# Fitting a nanobody to the strands of a THUMP-like domain

The site on this THUMP-like domain-containing protein from Tessaracoccus mixes greasy strand residues with acidic and basic side chains and an adjoining loop. A binder has to cover the nonpolar surface without leaving charges or backbone groups stranded, away from both water and a partner.

Target sequence: MDTVYATTFEVDEVLPYDVKVLRRWVADRGVGTLEIKKRAIDVDPAELRRKLRPKGLGAATLILARTLAGTVAIAARRVGR

Starting nanobody: QVQLVESGGGLVQVGGSLRLSCVVSGSNFSRSVMGWYRQAPGKRREMVADIAPSNSTGYAGSVKGRFTISRDNAKKTSYLQMNNVKPEDTGVYYCRLLGYGIYWGQGTQVTVSS

In silico complex, binder last:
């Protein structure tokens, strides 16, 4: 069903969950519209977004995920329409 | 669509070994974190091992030193080598790419007998 995949993602890269690393990533790619998704992780997405200072014209999604070695930020693109 | 097919499960004696495989299609396999999970009857699904794009690995305490996760990017396949298996290793084993929503395969059953 085409309408079912409107939130489908394609993973581009995996970044360590580190504010300095993520802020640089956001700046380097000119991201202004930043979506932060998480599951069972104690992070305030709005507070993190402010710390990352997204001020460009691009869009990106960071999916916060827990691994056995710690939390990572998964840079992903929405795919579909 | 992402598809994952687990295989290699079966009956194994305590102290024995099995190698599980997970073949993945429809994804950026080499750029993703691959996780192996298991679910014993009446218990929650738990992550037992993961491997990052850098090939850095993680293990649950209950399997560390006994299980080894690896992958082959050319074949889009992850492996879970299970050594010195114990009764508590019995369950259905699943693989998953992190960041791709809730795509689960059918799993592969591992049964450890004494």
């Amino acid at each position: 069903m085409d309408t079912v995949y409107a939130t489908t993602f394609e993973v581009d890269e995996v970044l360590p969950y580190d504010v300095k690393v993520l802020r640089r990533w956001v700046a380097d790619r000119g991201v202004g519209t930043l979506e932060i998704k998480k599951r069972a992780i104690d992070v305030d997405p709005a507070e993190l977004r402010r710390k990352l200072r997204p001020k460009g014209l691009g869009a990106a999604t960071l999916i916060l995920a827990r691994t056995l070695a710690g939390t990572v930020a998964i840079a992903a693109r929405r795919v579909g329409r | 669509q992402v598809q994952l097919v687990e295989s290699g499960g079966g009956l194994v004696q305590v102290g024995g070994s099995l190698r599980l495989s997970c073949v993945v299609s429809g994804s950026n396999f080499s750029r993703s974190v691959m996780g192996w999970y298991r679910q014993a009857p009446g218990k929650r699904r738990e992550m037992v091992a993961d491997i990052a794009p850098s090939n850095s690995t993680g293990y649950a305490g209950s399997v560390k030193g006994r299980f080894t996760i690896s992958r082959d990017n050319a074949k889009k396949t992850s492996y879970l080598q299970m050594n010195n298996v114990k009764p508590e290793d019995t369950g259905v084993y699943y693989c998953r790419l992190l960041g791709y929503g809730i795509y689960w395969g059918q799993g592969t059953q591992v049964t450890v007998s004494s």

Numbering is sequential along each chain, with no antibody scheme. All structures and binding effects here are model predictions, not experimental findings.

At the start, the nanobody's CDR1 loop meets target Glu10, Val11, Asp12 and Val14. CDR2 reaches Val14 and the target loop at Thr67 and Leu68, while CDR3 lays its Tyr100 against target Phe9 through Val11. Each round mutates the parent sequence, the best design so far, and is compared with it.

## Round 1: Ser32Arg

What happens when this small CDR1 residue becomes arginine?

Result: The mutation is expected to reduce affinity sharply. Ser32 only grazes target Val11, and with arginine the model cannot place the nanobody reliably. A long, charged side chain may be hard to accommodate beside that valine.

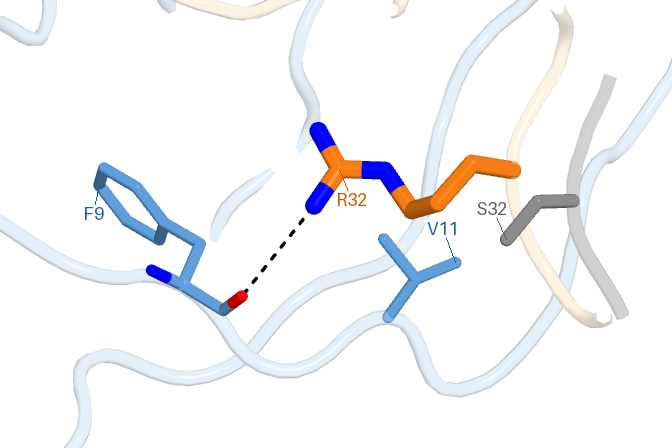
Ser32Arg near target Phe9 and Val11, with the old side chain gray, the new one orange and target residues blue. Only one of the repeated predictions is pictured each time, with dashes for its possible hydrogen bonds; the text counts only contacts that most of the models share.

## Round 2: Ser32Lys

How does lysine fare at the same position?

Result: This variant is predicted to bind much more weakly. Again, no dependable complex emerges. Lysine is slimmer than arginine, so their shared positive charge is a plausible culprit.

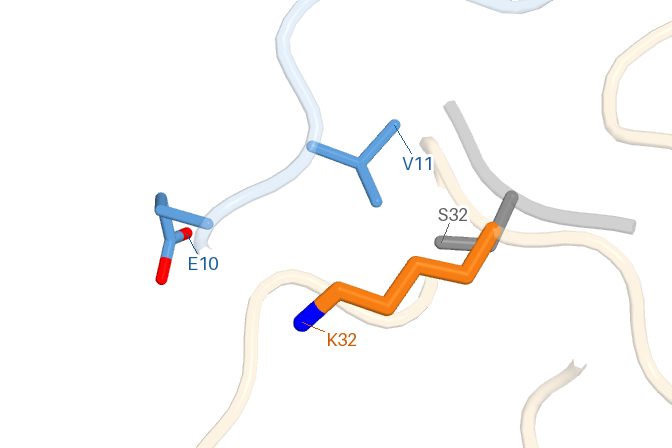
Ser32Lys near target Glu10 and Val11.

## Round 3: Arg31Lys + Ala52Leu + Thr57His

What comes of one CDR1 mutation and two in CDR2?

Result: The combination is predicted to be advantageous and becomes the parent sequence. Lys31 keeps arginine's contact with target Asp12. Leu52 reaches target Ala69 and His57 brushes it, where neither predecessor made steady contact. Nearby, binder Met47 gains contact with Thr67, and binder Asp50 hydrogen-bonds to the Ala69 backbone. Fuller coverage of the target loop probably helps, though no single mutation can be credited.

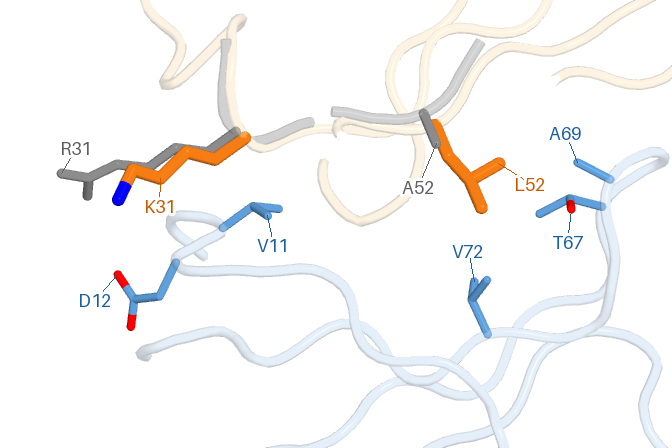
Arg31Lys and Ala52Leu with target Val11, Asp12, Thr67, Ala69 and Val72.

## Round 4: Tyr59Gln + Gly99Arg + Gly101Arg

What do a CDR2 glutamine and two CDR3 arginines do?

Result: Weaker binding is predicted. Gln59 skims target Leu68 as tyrosine did. Arg99 leans on target Val11, where glycine lay lightly against a hydrophobic patch, and Arg101 loses glycine's faint contact with target Arg39. Despite added packing elsewhere, binder Asn28 and Tyr100 lose their hydrogen bonds to the Val11 backbone, suggesting that the new side chains crowd this strand.

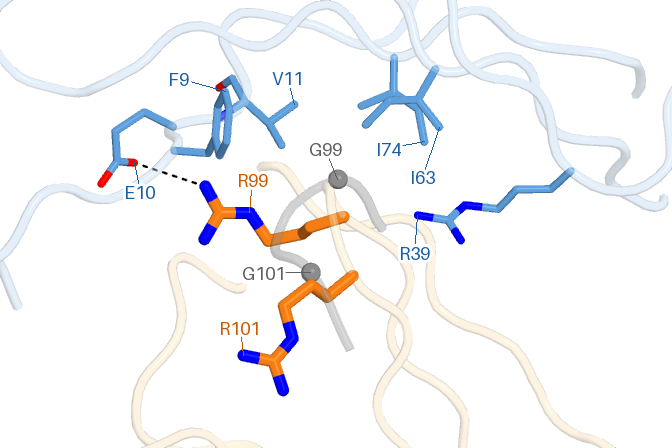
Gly99Arg and Gly101Arg with target Phe9, Val11, Arg39, Ile63 and Ile74.

## Round 5: Val33Ile

Does one extra carbon in CDR1 matter?

Result: Val33Ile is expected to enhance affinity and is carried forward. Valine touches target Val14, while isoleucine also reaches Thr67 and Ile74, apparently filling nonpolar space. The pose shifts: binder Lys31 meets Val11, Leu98 settles against Arg39 and Ile74, and Arg96 is no longer close to the like-charged target Arg39. These gains seem to outweigh the lost hydrogen bonds from binder Asn28 to Val11 and Asp50 to Ala69.

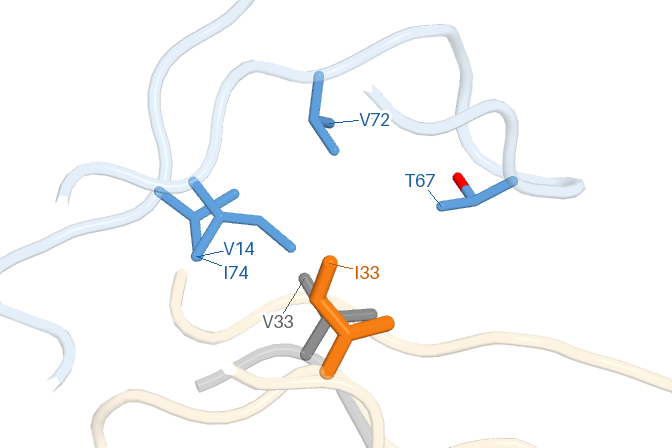
Val33Ile among target Val14, Thr67, Val72 and Ile74.

## Round 6: Pro53Arg

What if the CDR2 proline becomes arginine?

Result: The change is predicted to be severely damaging. Pro53 rests on target Val14, whereas the arginine variant has no trustworthy docking arrangement. Proline likely supplies both a compact nonpolar contact and loop rigidity.

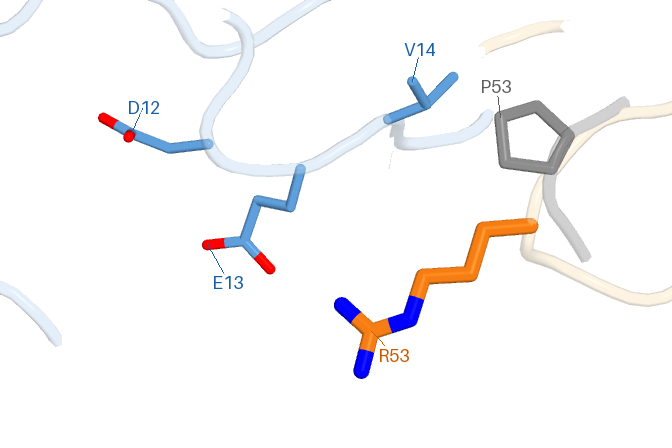
Pro53Arg near target Asp12, Glu13 and Val14.

## Round 7: Asp50Ser

Can serine stand in for this CDR2 aspartate?

Result: A steep drop in affinity is expected. Asp50 sits against target Thr67 and Leu68 and hydrogen-bonds to the Leu68 backbone. With serine, the binding mode becomes uncertain. Its shorter, neutral side chain probably cannot replace a carboxylate as the acceptor for a backbone NH.

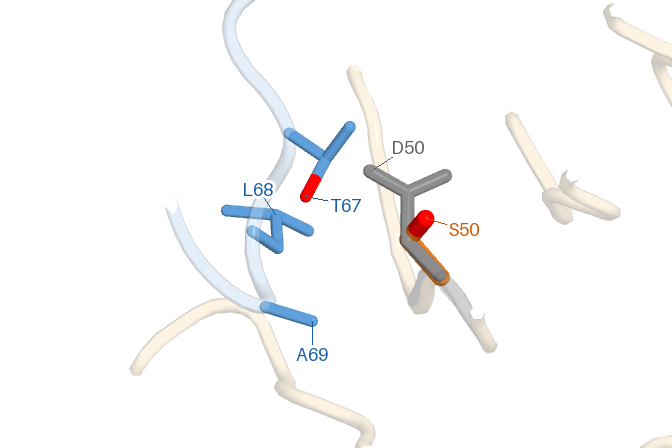
Asp50Ser, laid onto the parent's pose, beside target Thr67, Leu68 and Ala69.

## Round 8: Leu52Ile

Are these isomers interchangeable in CDR2?

Result: The isoleucine variant is predicted to bind more weakly. Leu52 nestles against target Ala69 and Val72, but Ile52 only skims Thr67 and Val72. Branching nearer the backbone seems to fit less well, even though binder Asp50 regains its bond to Ala69.

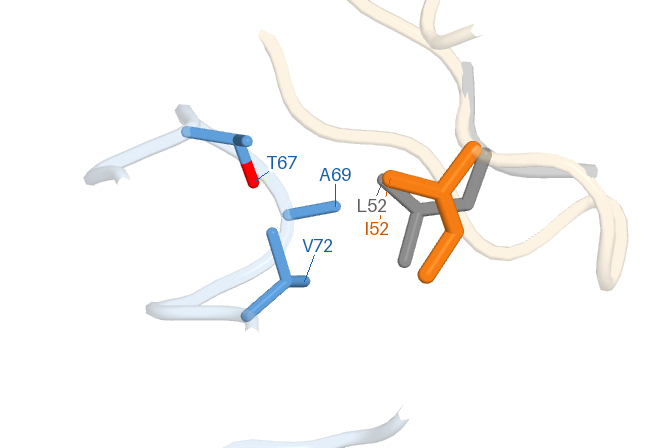
Leu52Ile with target Thr67, Ala69 and Val72.

## Round 9: Asn28Thr + Lys31Asn + Tyr100Phe

How do two CDR1 mutations combine with an aromatic swap in CDR3?

Result: Together they are expected to reduce affinity. Thr28 loses asparagine's slight contact with target Val11. Asn31 hydrogen-bonds to the Val11 backbone but gives up lysine's packing and backbone bond at Asp12. Phe100 still covers target Phe9 and Ile63, yet cannot hydrogen-bond to Lys37 as tyrosine does. Any of these losses could contribute.

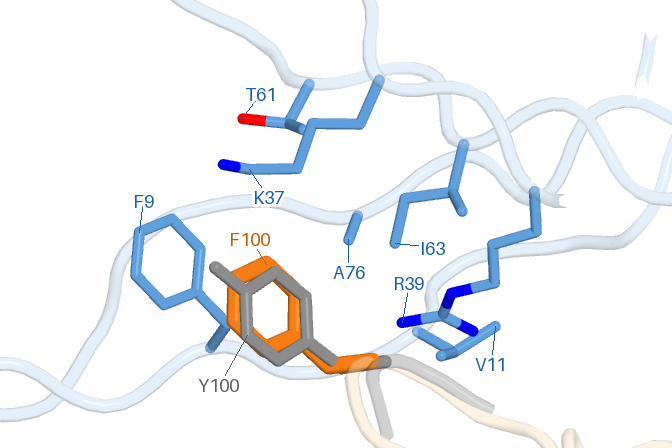
Tyr100Phe with target Phe9, Lys37, Arg39 and Ile63.

## Round 10: Met34Ile

What does a branched side chain do at this CDR1 position?

Result: Met34Ile is predicted to be highly damaging. Neither residue steadily touches the target, so the effect is presumably indirect, perhaps through the nanobody's internal packing. Although backbone hydrogen bonds return, binder Lys31 leaves Val11, Leu98 leaves Arg39 and Ile74, and Arg96 again approaches target Arg39. That undoes much of the round 5 rearrangement.

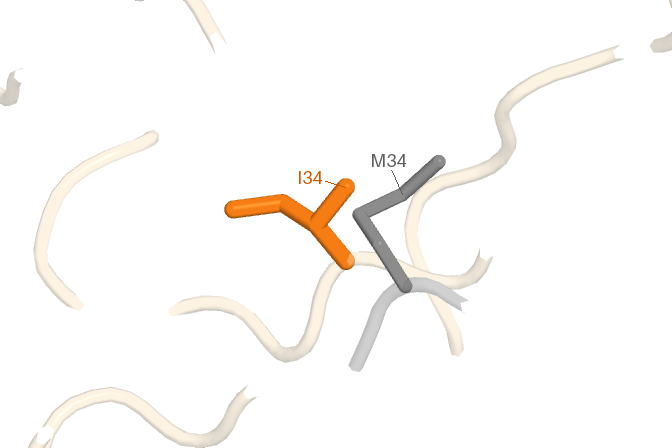
Met34Ile, with no target residue close enough to draw.

## Round 11: Asp50Pro + Gly58Pro + Tyr100Phe

What follows from two CDR2 prolines and a CDR3 phenylalanine?

Result: Far weaker binding is predicted. The model finds no convincing complex. The mutations remove the groups that bond to the target's Leu68 backbone and Lys37, and stiffen a glycine lying beside Leu68 and Ala69. Their effects cannot be separated, though round 7 suggests that losing Asp50 could suffice.

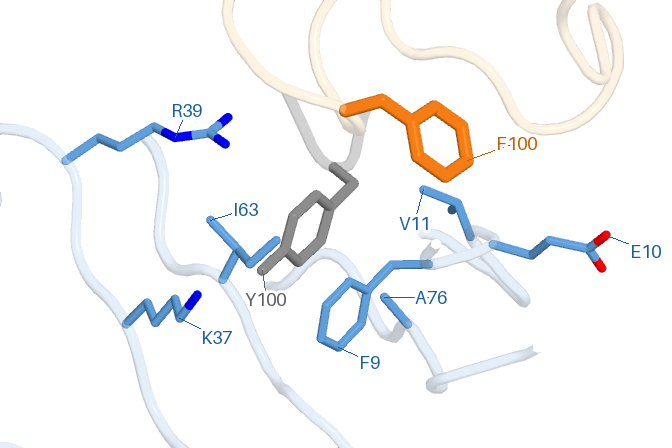
Tyr100Phe, laid onto the parent's pose, near target Phe9, Lys37, Arg39 and Ile63.

## Round 12: Asp50Met + Leu52Asn + Ile102Gln

What if one CDR2 position turns nonpolar while another, and one in CDR3, turn polar?

Result: This set is expected to reduce affinity greatly. No reliable placement is found. Methionine lacks aspartate's carboxylate, asparagine replaces the leucine covering target Ala69 and Val72, and glutamine replaces the isoleucine against target Arg39. The CDR2 changes look mismatched, but none is tested alone.

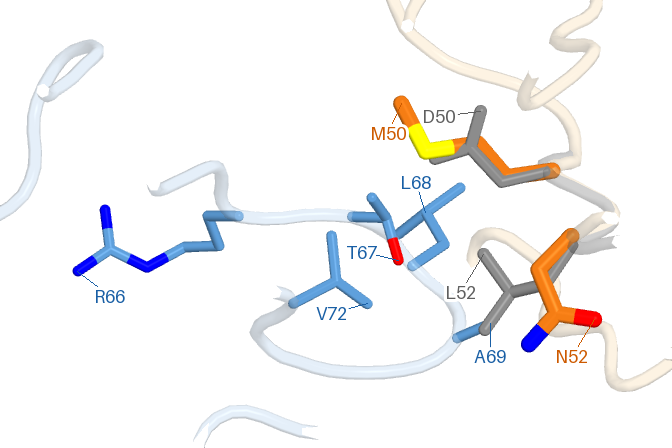
Asp50Met and Leu52Asn, laid onto the parent's pose, near target Thr67, Leu68, Ala69 and Val72.

## Round 13: Tyr100Phe

What does this CDR3 swap do by itself?

Result: It is predicted to weaken binding. The ring stays against target Phe9 and Ile63 and adds Ala76, and its backbone still bonds to Arg39. The hydrogen bond to target Lys37 disappears, suggesting that the hydroxyl is worth more than the extra packing.

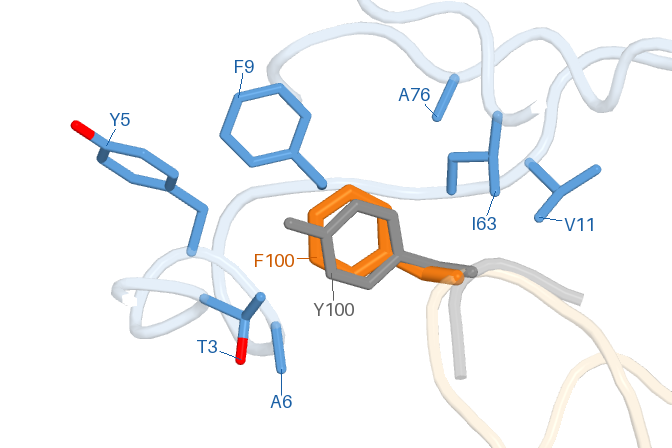
Tyr100Phe with target Phe9, Val11, Ile63 and Ala76.

## Round 14: Leu98Tyr

How does tyrosine compare with this CDR3 leucine?

Result: A large loss of affinity is predicted. Leu98 lies against target Arg39 and Ile74, while Tyr98 meets Thr67 instead. Binder Tyr100 loses its bond to Lys37, Gly99 loses its backbone bond to Arg39, and Arg96 moves near that target arginine. The bulky ring appears to displace CDR3.

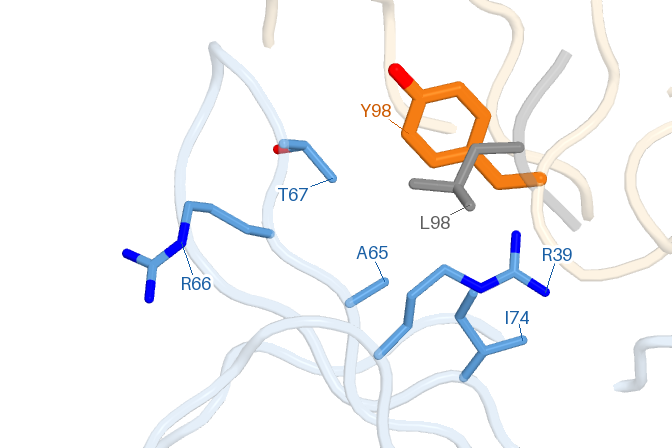
Leu98Tyr with target Arg39, Ala65, Thr67 and Ile74.

## Round 15: Ile102Glu

What happens when CDR3 gains an acid?

Result: The variant is predicted to bind more tightly and becomes the parent sequence. Isoleucine simply rests against target Arg39. Glutamate keeps that contact and adds a salt bridge, which seems to more than repay the loss of binder Gly99's backbone bond to the same arginine.

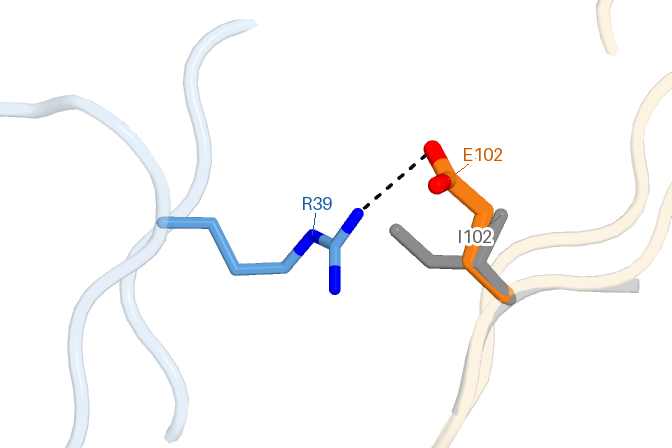
Ile102Glu beside target Arg39.

## Round 16: Ser32Met + Met34Leu + Ser56Lys

What do two CDR1 mutations and a CDR2 lysine bring?

Result: They are predicted to be tolerated, with no clear gain, so the parent stays. Met32 reaches target Val11, which serine no longer touches. Lys56 firms up serine's light contact with Ala69 and bonds to its backbone, while binder Met47 loses Thr67. Leu34, like methionine, stays off the target. In this combination, position 32 accepts a long neutral side chain, and position 34 one that branches farther out than isoleucine.

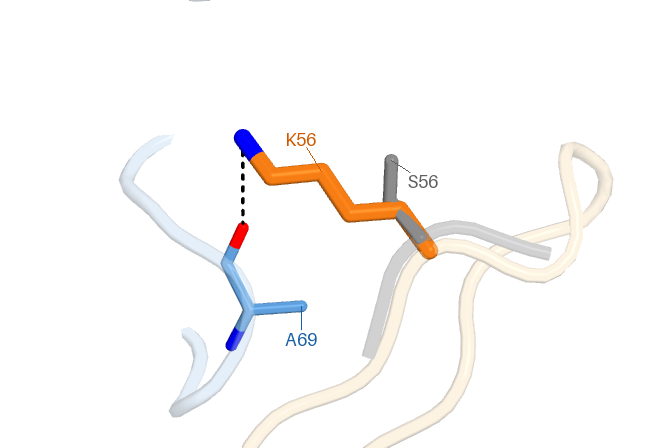
Ser56Lys beside target Ala69.

## Round 17: Gly101Leu

What if this CDR3 glycine becomes leucine?

Result: Predicted affinity is essentially unchanged, and the mutation is not kept. Neither residue makes lasting target contact, so the added side chain presumably has little to grip.

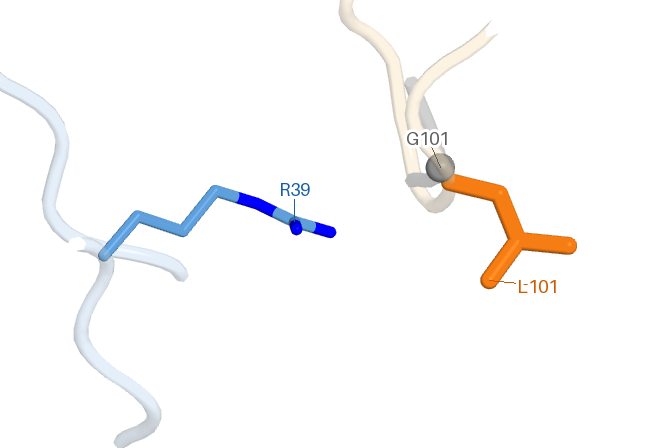
Gly101Leu near target Arg39.

## Round 18: Leu98Phe

How does a ring without a hydroxyl fare at this CDR3 position?

Result: Leu98Phe is expected to reduce affinity markedly. Phenylalanine keeps leucine's contacts with target Arg39 and Ile74 and adds Ala65, but binder Tyr100 again loses its bond to Lys37. Both rings may disturb the loop, though the contacts do not fully explain so large a drop.

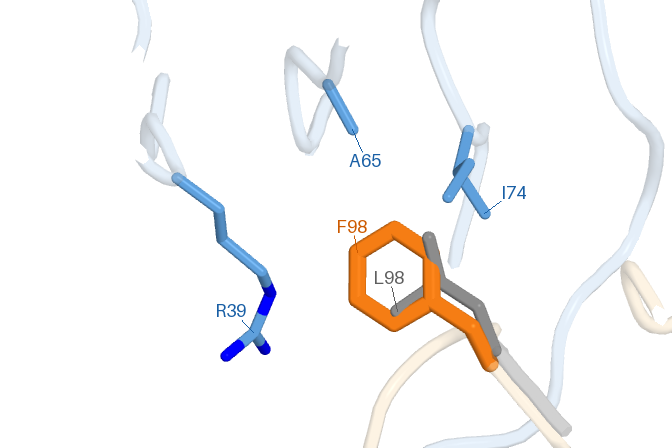
Leu98Phe with target Arg39, Ala65 and Ile74.

## What this target wants

The best design comes from round 15 and carries Arg31Lys + Val33Ile + Ala52Leu + Thr57His + Ile102Glu. It is predicted to bind far more tightly than the start, with a confidently modelled interface.

Final nanobody: QVQLVESGGGLVQVGGSLRLSCVVSGSNFSKSIMGWYRQAPGKRREMVADILPSNSHGYAGSVKGRFTISRDNAKKTSYLQMNNVKPEDTGVYYCRLLGYGEYWGQGTQVTVSS

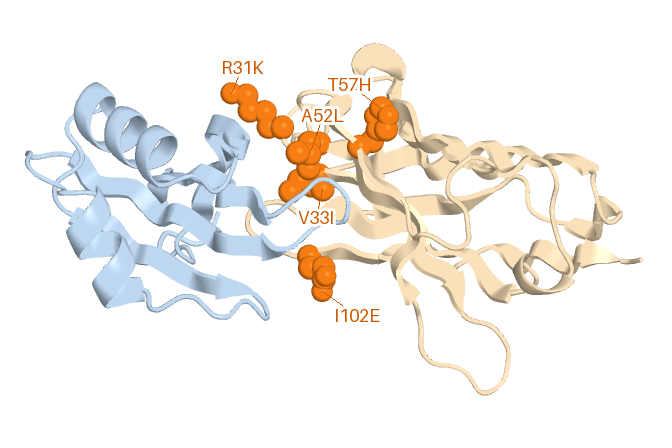
The final complex, target pale blue and binder pale orange, with side chains that differ from the start as orange spheres.

The predictions favor closely fitted aliphatic side chains on the binder: Ile33 against target Val14, Thr67 and Ile74, Pro53 on Val14, Leu52 on Ala69 and Val72, and Leu98 against Arg39 and Ile74. Binder Lys31 and framework Met47 extend the coverage to target Val11 and Asp12, and to Thr67 and Leu68, respectively.

They also favor polar groups with specific partners: binder Asp50 for the target's Leu68 backbone, Glu102 for Arg39, and Tyr100, whose ring covers Phe9 and Ile63 while its hydroxyl reaches Lys37.

The modelled outcomes argue against positive charge at binder position 32, arginine at 53, isoleucine at 34 or 52, aromatic rings at 98, and giving up Asp50 or the Tyr100 hydroxyl. Added contacts alone do not guarantee better predicted binding, especially when they cost a neighbor its hydrogen bond.